# Editing a minibinder against SufC

The target is the Fe-S cluster assembly ATPase SufC.

Target sequence: MLKIEELHASIEDNEILRGVNLEVNAGEVHAIMGPNGSGKSTLASVLIGRDGYEVSGSVRYEGQDLLALSPEERAAAGVFLAFQHPVEIPGVGNMYFMRTALNSLRRQRGQEELDPLDFLALAEERMKLVEMDQTFMNRSVNEGFSGGEKKRNEILQMAILEPKLAILDETDSGLDIDALRVVANGVNALRSEGRSMLVITHHQRLLDYIVPDQVHVMTAGRIVRSGDKDLAVELEEHGYTGTQQSTSGRPTPVGPTPVGAVR

Starting minibinder: QKKMTPEEIEEQMEIIRRMAEEFVQESRESLEALGKRMKAYAELGLLGDPEAIREMRRLALKVAQVILALFRRLMRAIREFIRRLLAQ

Predicted structure:
Amino acid sequence: MLKIEELHASIEDNEILRGVNLEVNAGEVHAIMGPNGSGKSTLASVLIGRDGYEVSGSVRYEGQDLLALSPEERAAAGVFLAFQHPVEIPGVGNMYFMRTALNSLRRQRGQEELDPLDFLALAEERMKLVEMDQTFMNRSVNEGFSGGEKKRNEILQMAILEPKLAILDETDSGLDIDALRVVANGVNALRSEGRSMLVITHHQRLLDYIVPDQVHVMTAGRIVRSGDKDLAVELEEHGYTGTQQSTSGRPTPVGPTPVGAVR
Amino acid sequence: QKKMTPEEIEEQMEIIRRMAEEFVQESRESLEALGKRMKAYAELGLLGDPEAIREMRRLALKVAQVILALFRRLMRAIREFIRRLLAQ
Repeated sequence: MLKIEELHASIEDNEILRGVNLEVNAGEVHAIMGPNGSGKSTLASVLIGRDGYEVSGSVRYEGQDLLALSPEERAAAGVFLAFQHPVEIPGVGNMYFMRTALNSLRRQRGQEELDPLDFLALAEERMKLVEMDQTFMNRSVNEGFSGGEKKRNEILQMAILEPKLAILDETDSGLDIDALRVVANGVNALRSEGRSMLVITHHQRLLDYIVPDQVHVMTAGRIVRSGDKDLAVELEEHGYTGTQQSTSGRPTPVGPTPVGAVR
Repeated sequence: QKKMTPEEIEEQMEIIRRMAEEFVQESRESLEALGKRMKAYAELGLLGDPEAIREMRRLALKVAQVILALFRRLMRAIREFIRRLLAQ
């Protein structure tokens, strides 16, 4: 579903992504770990089409050239980014915001808009999925929410908008245990064969609850190791800078996924 | 307690105006959605059917709850704004 080959990205002549290779199959959950400054959040920004980057390489998304799509077209195609910087929107009701967003996507996809009763039925179902109190729907978007409440609200947004590729960027989380559980529960509740997820995190504990299909280590703008959940455990014990220090095992060979080998 | 500047007062009034506009629009759309469903039951000859009556009552209560929640949110914002003005 997502295939990245030799992706390079620069901002203001400063190269951040330096040849990223990654393949995410339909229904898979992948984790990307690495130190701050490794390019993890830049990868997310490039995938959603954020302005300001000079980009080269190949990004195929469901058989389309993702880099040729505008941010709006990527959203309509099912790409969604959560948790980077949730904003407060005073005076805009949470339910109104979500129905408006869903109907915008439905219009772009040629679908009929949902009226308030159809939307309410959907929203009530999805609030049960994320264990969200209905009173949050009556408040202004994120206004007065704790960090954990903002994360829960964005997971609800994903549950309602039903992205095909959900990118969850946890690099700036001040992490209490309740926030980790909210994110993990949300990922697990949204896990399906029709949805792939890319979880960007520093925190191995989050991955204990999620159990990703693959874990990738990103350093200096490039994926340098890939493995299963055991790689996340190894990184927690030894850190990114000391990964070779105490374990007897060899790391999984660093290399492109099989699909992106041209270069 | 710090006074609101004229700019802060105008900003708060704009937020309240948006909440009022949302209340009116969402209330109208919710009532229209309810009416559409009641018309559908009428066109199918189901206005006397006990299951249809129960469902129409359930939907009407949901619409009322939505409208009341929007109204309470607006009134809370107005009361808080007045409270801040009077506390200066």

Every structure and outcome here is a computer prediction, with nothing measured in a lab.

## Trial 1: I15L, R37T, V63L

How does the starting binder fare with I15L, R37T and V63L? It ranks far lower, so the start remains the running best.

Binder R37 originally forms salt bridges with target D115 and D118 and lies against target L117, while binder I15 and V63 touch target P90 and L117, respectively. The variant has no reliable placement. Short, neutral threonine cannot make those bridges, a plausible cost, though either leucine could also matter.

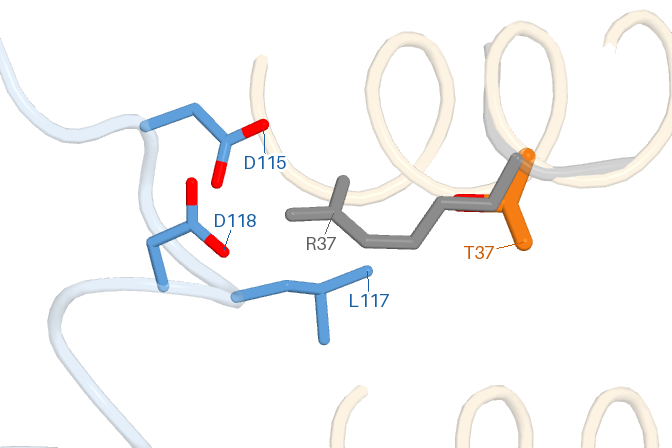
R37T, laid onto the earlier pose near target D115, L117 and D118, with the old side chain gray, the new one orange and target residues blue. Throughout, dashed lines are the polar contacts of just the one model drawn; the description keeps to bonds found in a majority of the models.

## Trial 2: A33V, R37Q, K62I

What comes of A33V, R37Q and K62I? This variant ranks far lower and is dropped.

Its position on the target is uncertain. Two positive charges disappear: binder R37's, and that of binder K62, which pairs with target E124 and rests on target L120. Valine also adds bulk where binder A33 meets target D115 and L117.

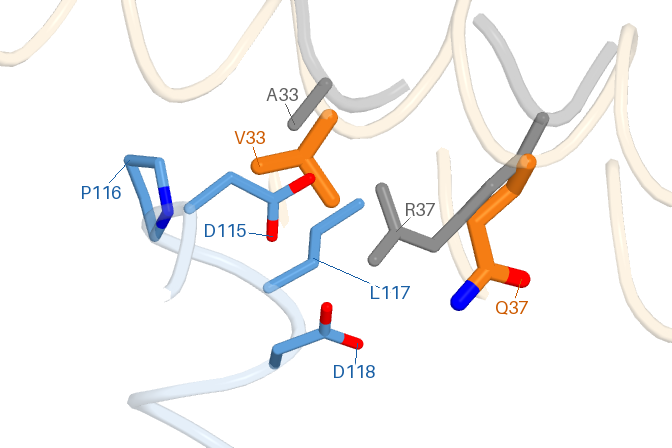
R37Q and A33V, laid onto the earlier pose beside target D115, P116, L117 and D118.

## Trial 3: E22G, R37K, V63L

Where do E22G, R37K and V63L leave the design? Far lower in rank, with the running best unchanged.

Binder E22 hydrogen-bonds to the backbone of target G93 and leans on target Y96. Glycine has no side chain for either job and tends to loosen helices. Lysine keeps the charge at binder 37, but without a dependable pose its contacts, and those of binder L63, are unknown.

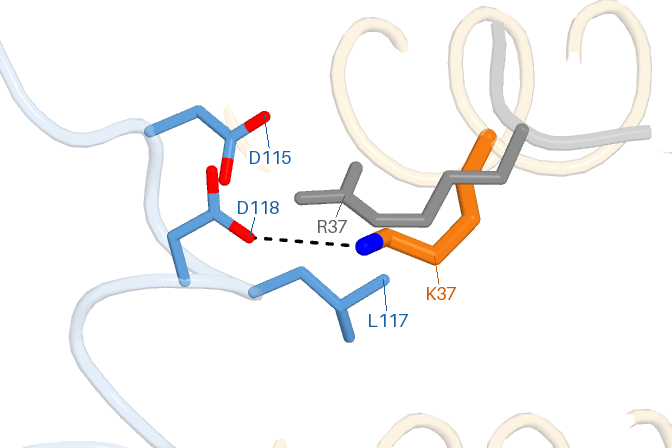
R37K with target D115, L117 and D118.

## Trial 4: L34V, L59E, A69L

Do L34V, L59E and A69L move the ranking? They push it far lower and are discarded.

Binder L34 and L59 only graze target L117, and binder A69 sits against target N138. No convincing complex emerges. A charge replacing a leucine might disturb the binder's own packing, or the larger residue at 69 might crowd the target.

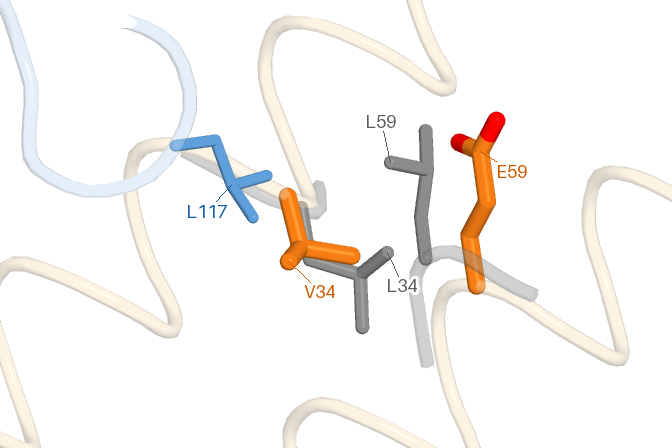
L59E and L34V, laid onto the earlier pose near target L117.

## Trial 5: K36R, R57A, L61G

What happens with K36R, R57A and L61G? The design ranks higher and becomes the running best, carrying all three edits forward.

Binder K36 has no stable contact with the target, whereas R36 forms a salt bridge with target D115. Arginine's broad guanidinium group suits a carboxylate and adds to the pairing binder R37 already provides. Binder positions 57 and 61 make no lasting target contact before or after. The new bridge is the visible explanation, although K36R is not tested alone.

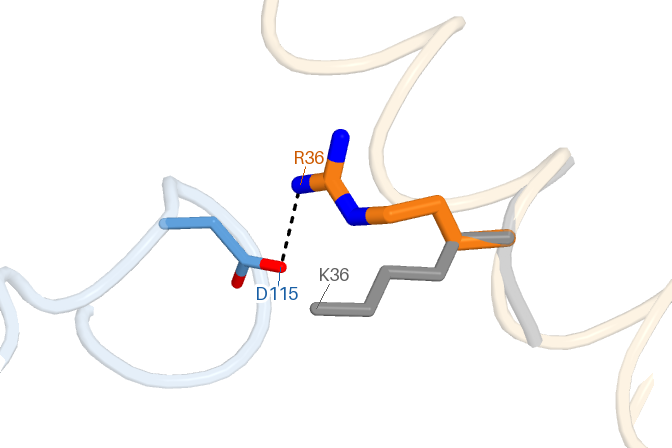
K36R beside target D115.

## Trial 6: M19I, Q25E, S30Q

How do M19I, Q25E and S30Q compare with the running best? They rank far lower and are left behind.

Binder M19 rests on target G91, where branched isoleucine may fit less well than flexible methionine. Binder Q25 and S30 just brush target Y96 and P116, respectively. The variant cannot be placed reliably, so the cause stays open.

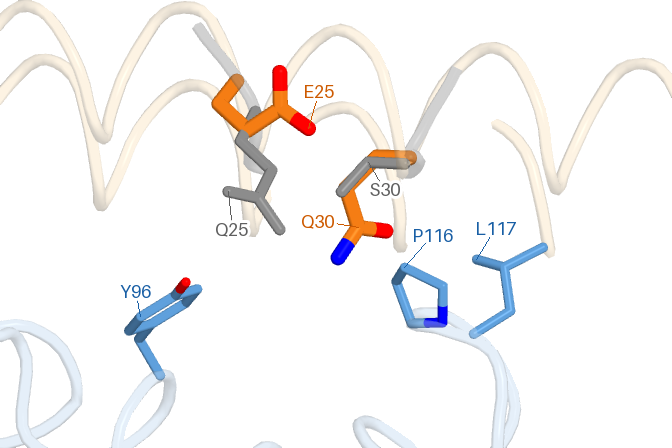
S30Q and Q25E with target Y96, P116 and L117.

## Trial 7: R18L, E22L, R36S

What follows from R18L, E22L and R36S? The result ranks far lower, and the trial 5 design stays.

Binder R18's hydrogen bond to the backbone of target P90 vanishes. Binder L22 still touches target Y96 but cannot bond to target G93, and binder S36 loses the bridge to target D115. Binder R73 also trades its bond with target S140 for one to the backbone of target N138 and contact with target G91. Those new contacts apparently do not offset the lost polar links.

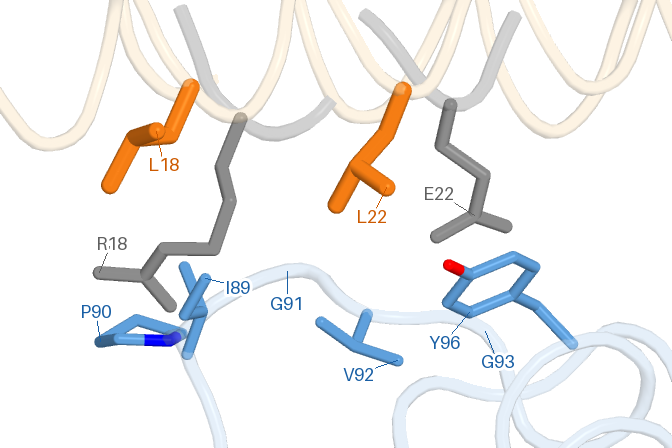
E22L and R18L along target I89 to G93 and Y96.

## Trial 8: E26M, E29Q, A33V

What is the effect of E26M, E29Q and A33V? The rank falls far lower, so none is kept.

Binder E26 and E29 both form salt bridges with target R99, and they touch target Y96 and P116, respectively. Neutralizing both removes R99's acidic partners, which may explain why no clear pose is found. The bulkier binder V33 could contribute too.

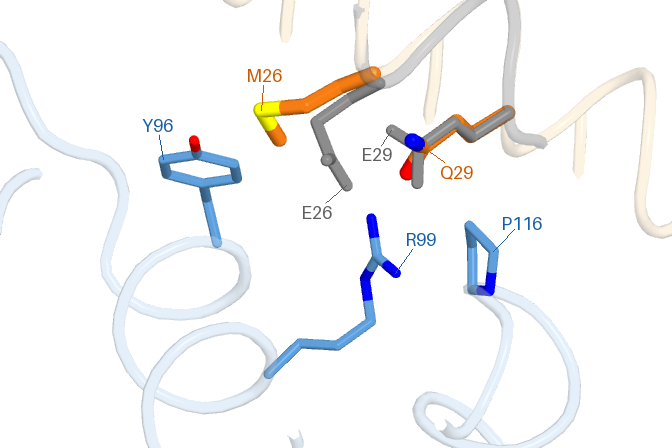
E26M and E29Q, laid onto the earlier pose near target Y96, R99 and P116.

## Trial 9: E22R, E29Q, K62F

Where does a binder with E22R, E29Q and K62F land? It ranks far lower and is set aside.

Its placement is unresolved. The edits reverse the charge beside target G93, remove an acid facing target R99, and leave a ring that cannot pair with target E124. Any of these might be costly.

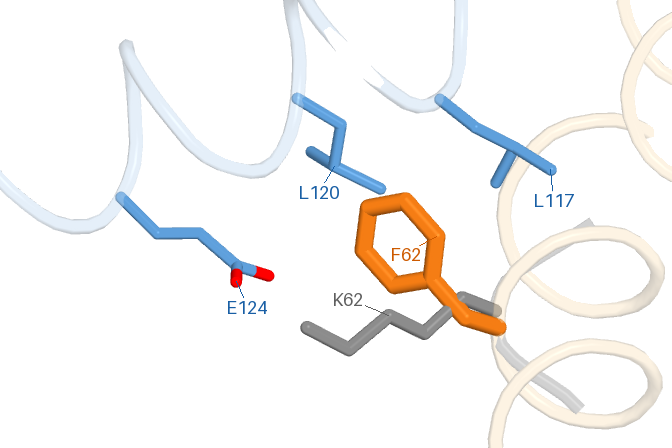
K62F, laid onto the earlier pose near target L117, L120 and E124.

## Trial 10: R18E, M19I, R37F

How about R18E, M19I and R37F? Together they rank far lower than the running best, which holds.

Glutamate cannot donate binder R18's hydrogen bond to target P90, and isoleucine reshapes the contact with target G91. Phenylalanine might suit target L117 but offers no charge to target D115 and D118. This is inference, since the pose is unreliable.

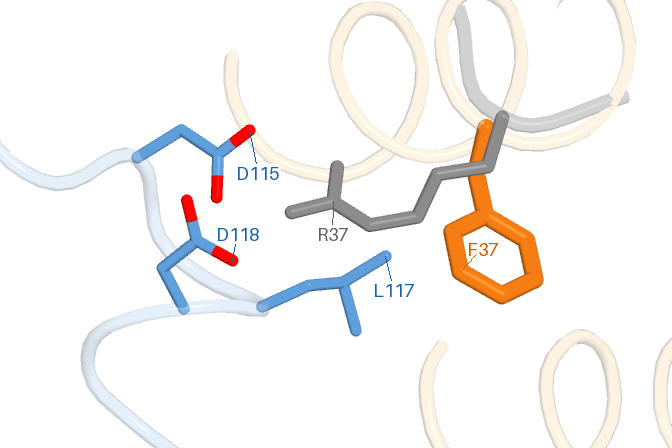
R37F, laid onto the earlier pose near target D115, L117 and D118.

## Trial 11: E22I, L34I, R37K

What do E22I, L34I and R37K bring? A design that ranks lower and is not carried forward.

Binder I22 lies against target V92 and Y96 but loses the bond to target G93. Binder I34 makes fuller contact with target L117, while binder K37 merely skims it and bridges neither target aspartate. Elsewhere, binder R58 pairs with target E124, and binder R73 bonds to the backbone of target N138. The losses seem to outweigh these gains, and charge alone appears insufficient at binder 37.

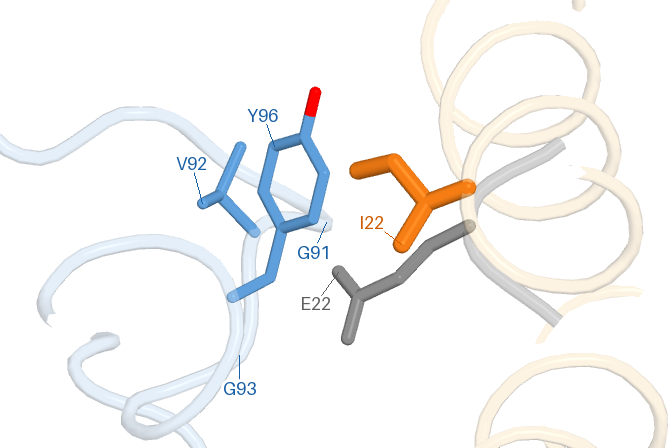
E22I with target G91, V92, G93 and Y96.

## Trial 12: I15M, M19L, R73E

How does the ranking respond to I15M, M19L and R73E? The variant comes out far lower and is dropped.

Binder I15 and M19 cover target P90 and G91, and their replacements stay nonpolar but change shape. Binder R73, which hydrogen-bonds to target S140, has its charge reversed. With no trustworthy pose, these effects cannot be separated.

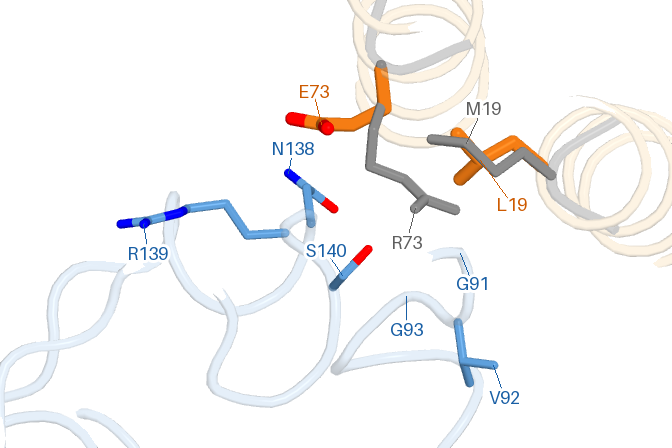
R73E and M19L with target G91 to G93 and N138 to S140.

## Trial 13: I15N, L34H, V63T

What do I15N, L34H and V63T do? They rank far lower, leaving the running best in place.

All three make nonpolar binder positions more polar, one facing target P90 and two near target L117. Proline and leucine side chains offer no hydrogen bonds in return, which may be why the binder finds no settled position.

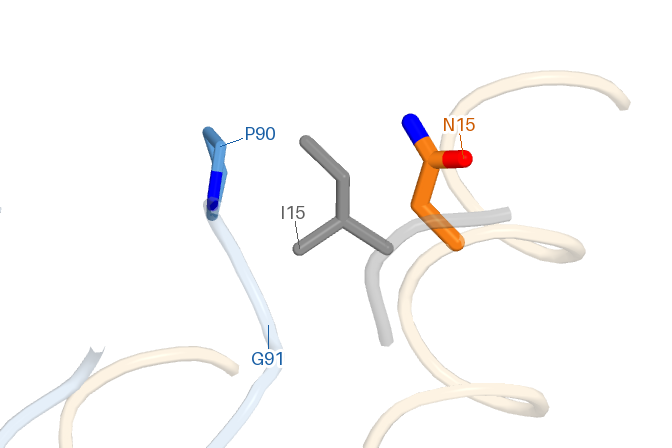
I15N, laid onto the earlier pose beside target P90 and G91.

## Trial 14: I15T, E22D, K62M

Where do I15T, E22D and K62M place the binder? Far lower in the ranking, so they go no further.

The pose is uncertain. Threonine offers target P90 less nonpolar surface, aspartate may be too short to reach target G93, and methionine resembles lysine in length but lacks a charge for target E124.

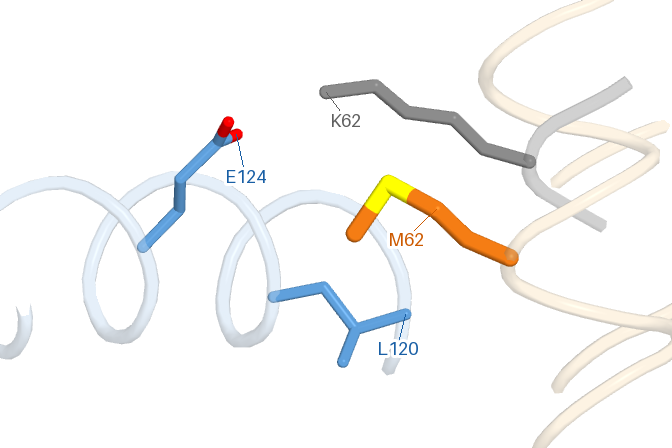
K62M with target L120 and E124.

## Trial 15: E22H, K62R, R73L

What results from E22H, K62R and R73L? This design ranks lower, and the running best is unchanged.

Binder R62 preserves both the contact with target L120 and the bridge to target E124. Binder H22 keeps target Y96 but loses the bond to target G93, while binder L73 touches target S140 without hydrogen-bonding. Unedited binder I15 and R18 also let go of target P90, suggesting that the trouble lies along the target's loops.

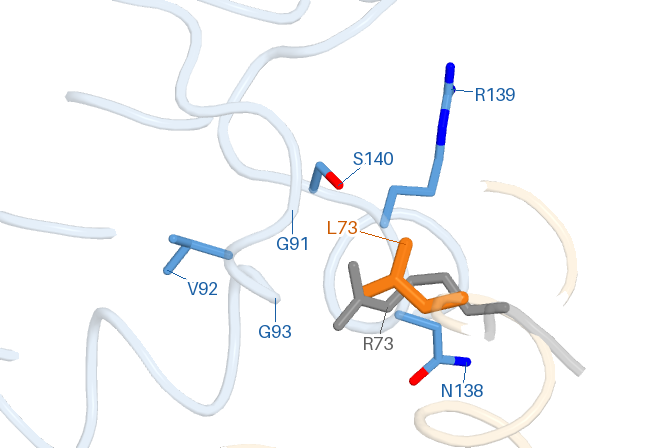
R73L with target G91 to G93 and N138 to S140.

## Trial 16: K2R, E29D, S30F

How does the design fare with K2R, E29D and S30F? It ranks higher and takes over as the running best, with all three edits kept.

Binder S30 hardly reaches target P116, but F30 settles against target M95, P116, L117 and L120, a nonpolar patch suited to an aromatic ring. The shorter binder D29 gives up its salt bridge and only grazes target R99 and P116, and binder A33 loses contact with target D115. Binder position 2, in a loop, has no stable target contact either way. The ring probably outweighs the losses, though no variant isolates it.

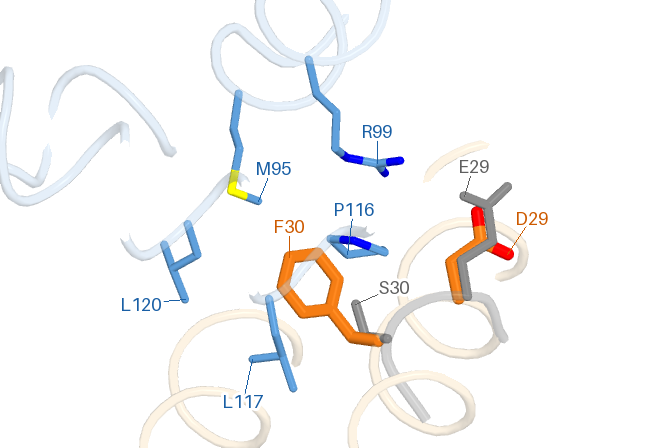
S30F and E29D with target M95, R99, P116, L117 and L120.

## The final design

The overall best carries K36R, R57A and L61G together with K2R, E29D and S30F. It ranks far higher than the start, and its interface is predicted with confidence.

Final sequence: QRKMTPEEIEEQMEIIRRMAEEFVQESRDFLEALGRRMKAYAELGLLGDPEAIREMARLAGKVAQVILALFRRLMRAIREFIRRLLAQ

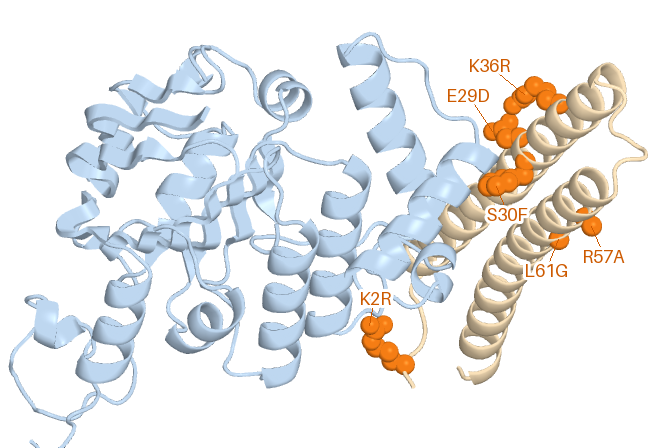
The whole final complex, with the target pale blue, the binder pale orange and side chains that differ from the start as orange spheres.

## What SufC wants from a binder

The predictions favor nonpolar cover for the target's helical patch of M95, P116, L117 and L120. Binder F30 spans it, with small A33 and V63 against target L117 and binder V66 against target M95.

Around that patch, they favor complementary charges: arginines at binder 36 and 37 for target D115 and D118, a positive side chain at binder 62 for target E124, and binder E26 for target R99. Binder E29's bridge appears dispensable, at least alongside F30.

Along the target's loops, the favored design has nonpolar binder I15 and M19 on target P90 and G91, and small binder A69 against target N138. Binder R18 and E22 hydrogen-bond to the backbone of target P90 and G93, and binder R73 bonds to target S140.

The predictions disfavor swapping these polar links for nonpolar contact or putting polar groups against the target's nonpolar surfaces. Every variant replacing binder E22 or R37 ranks lower, even with similar side chains. Because the edits always come in groups, each single-position preference remains an inference.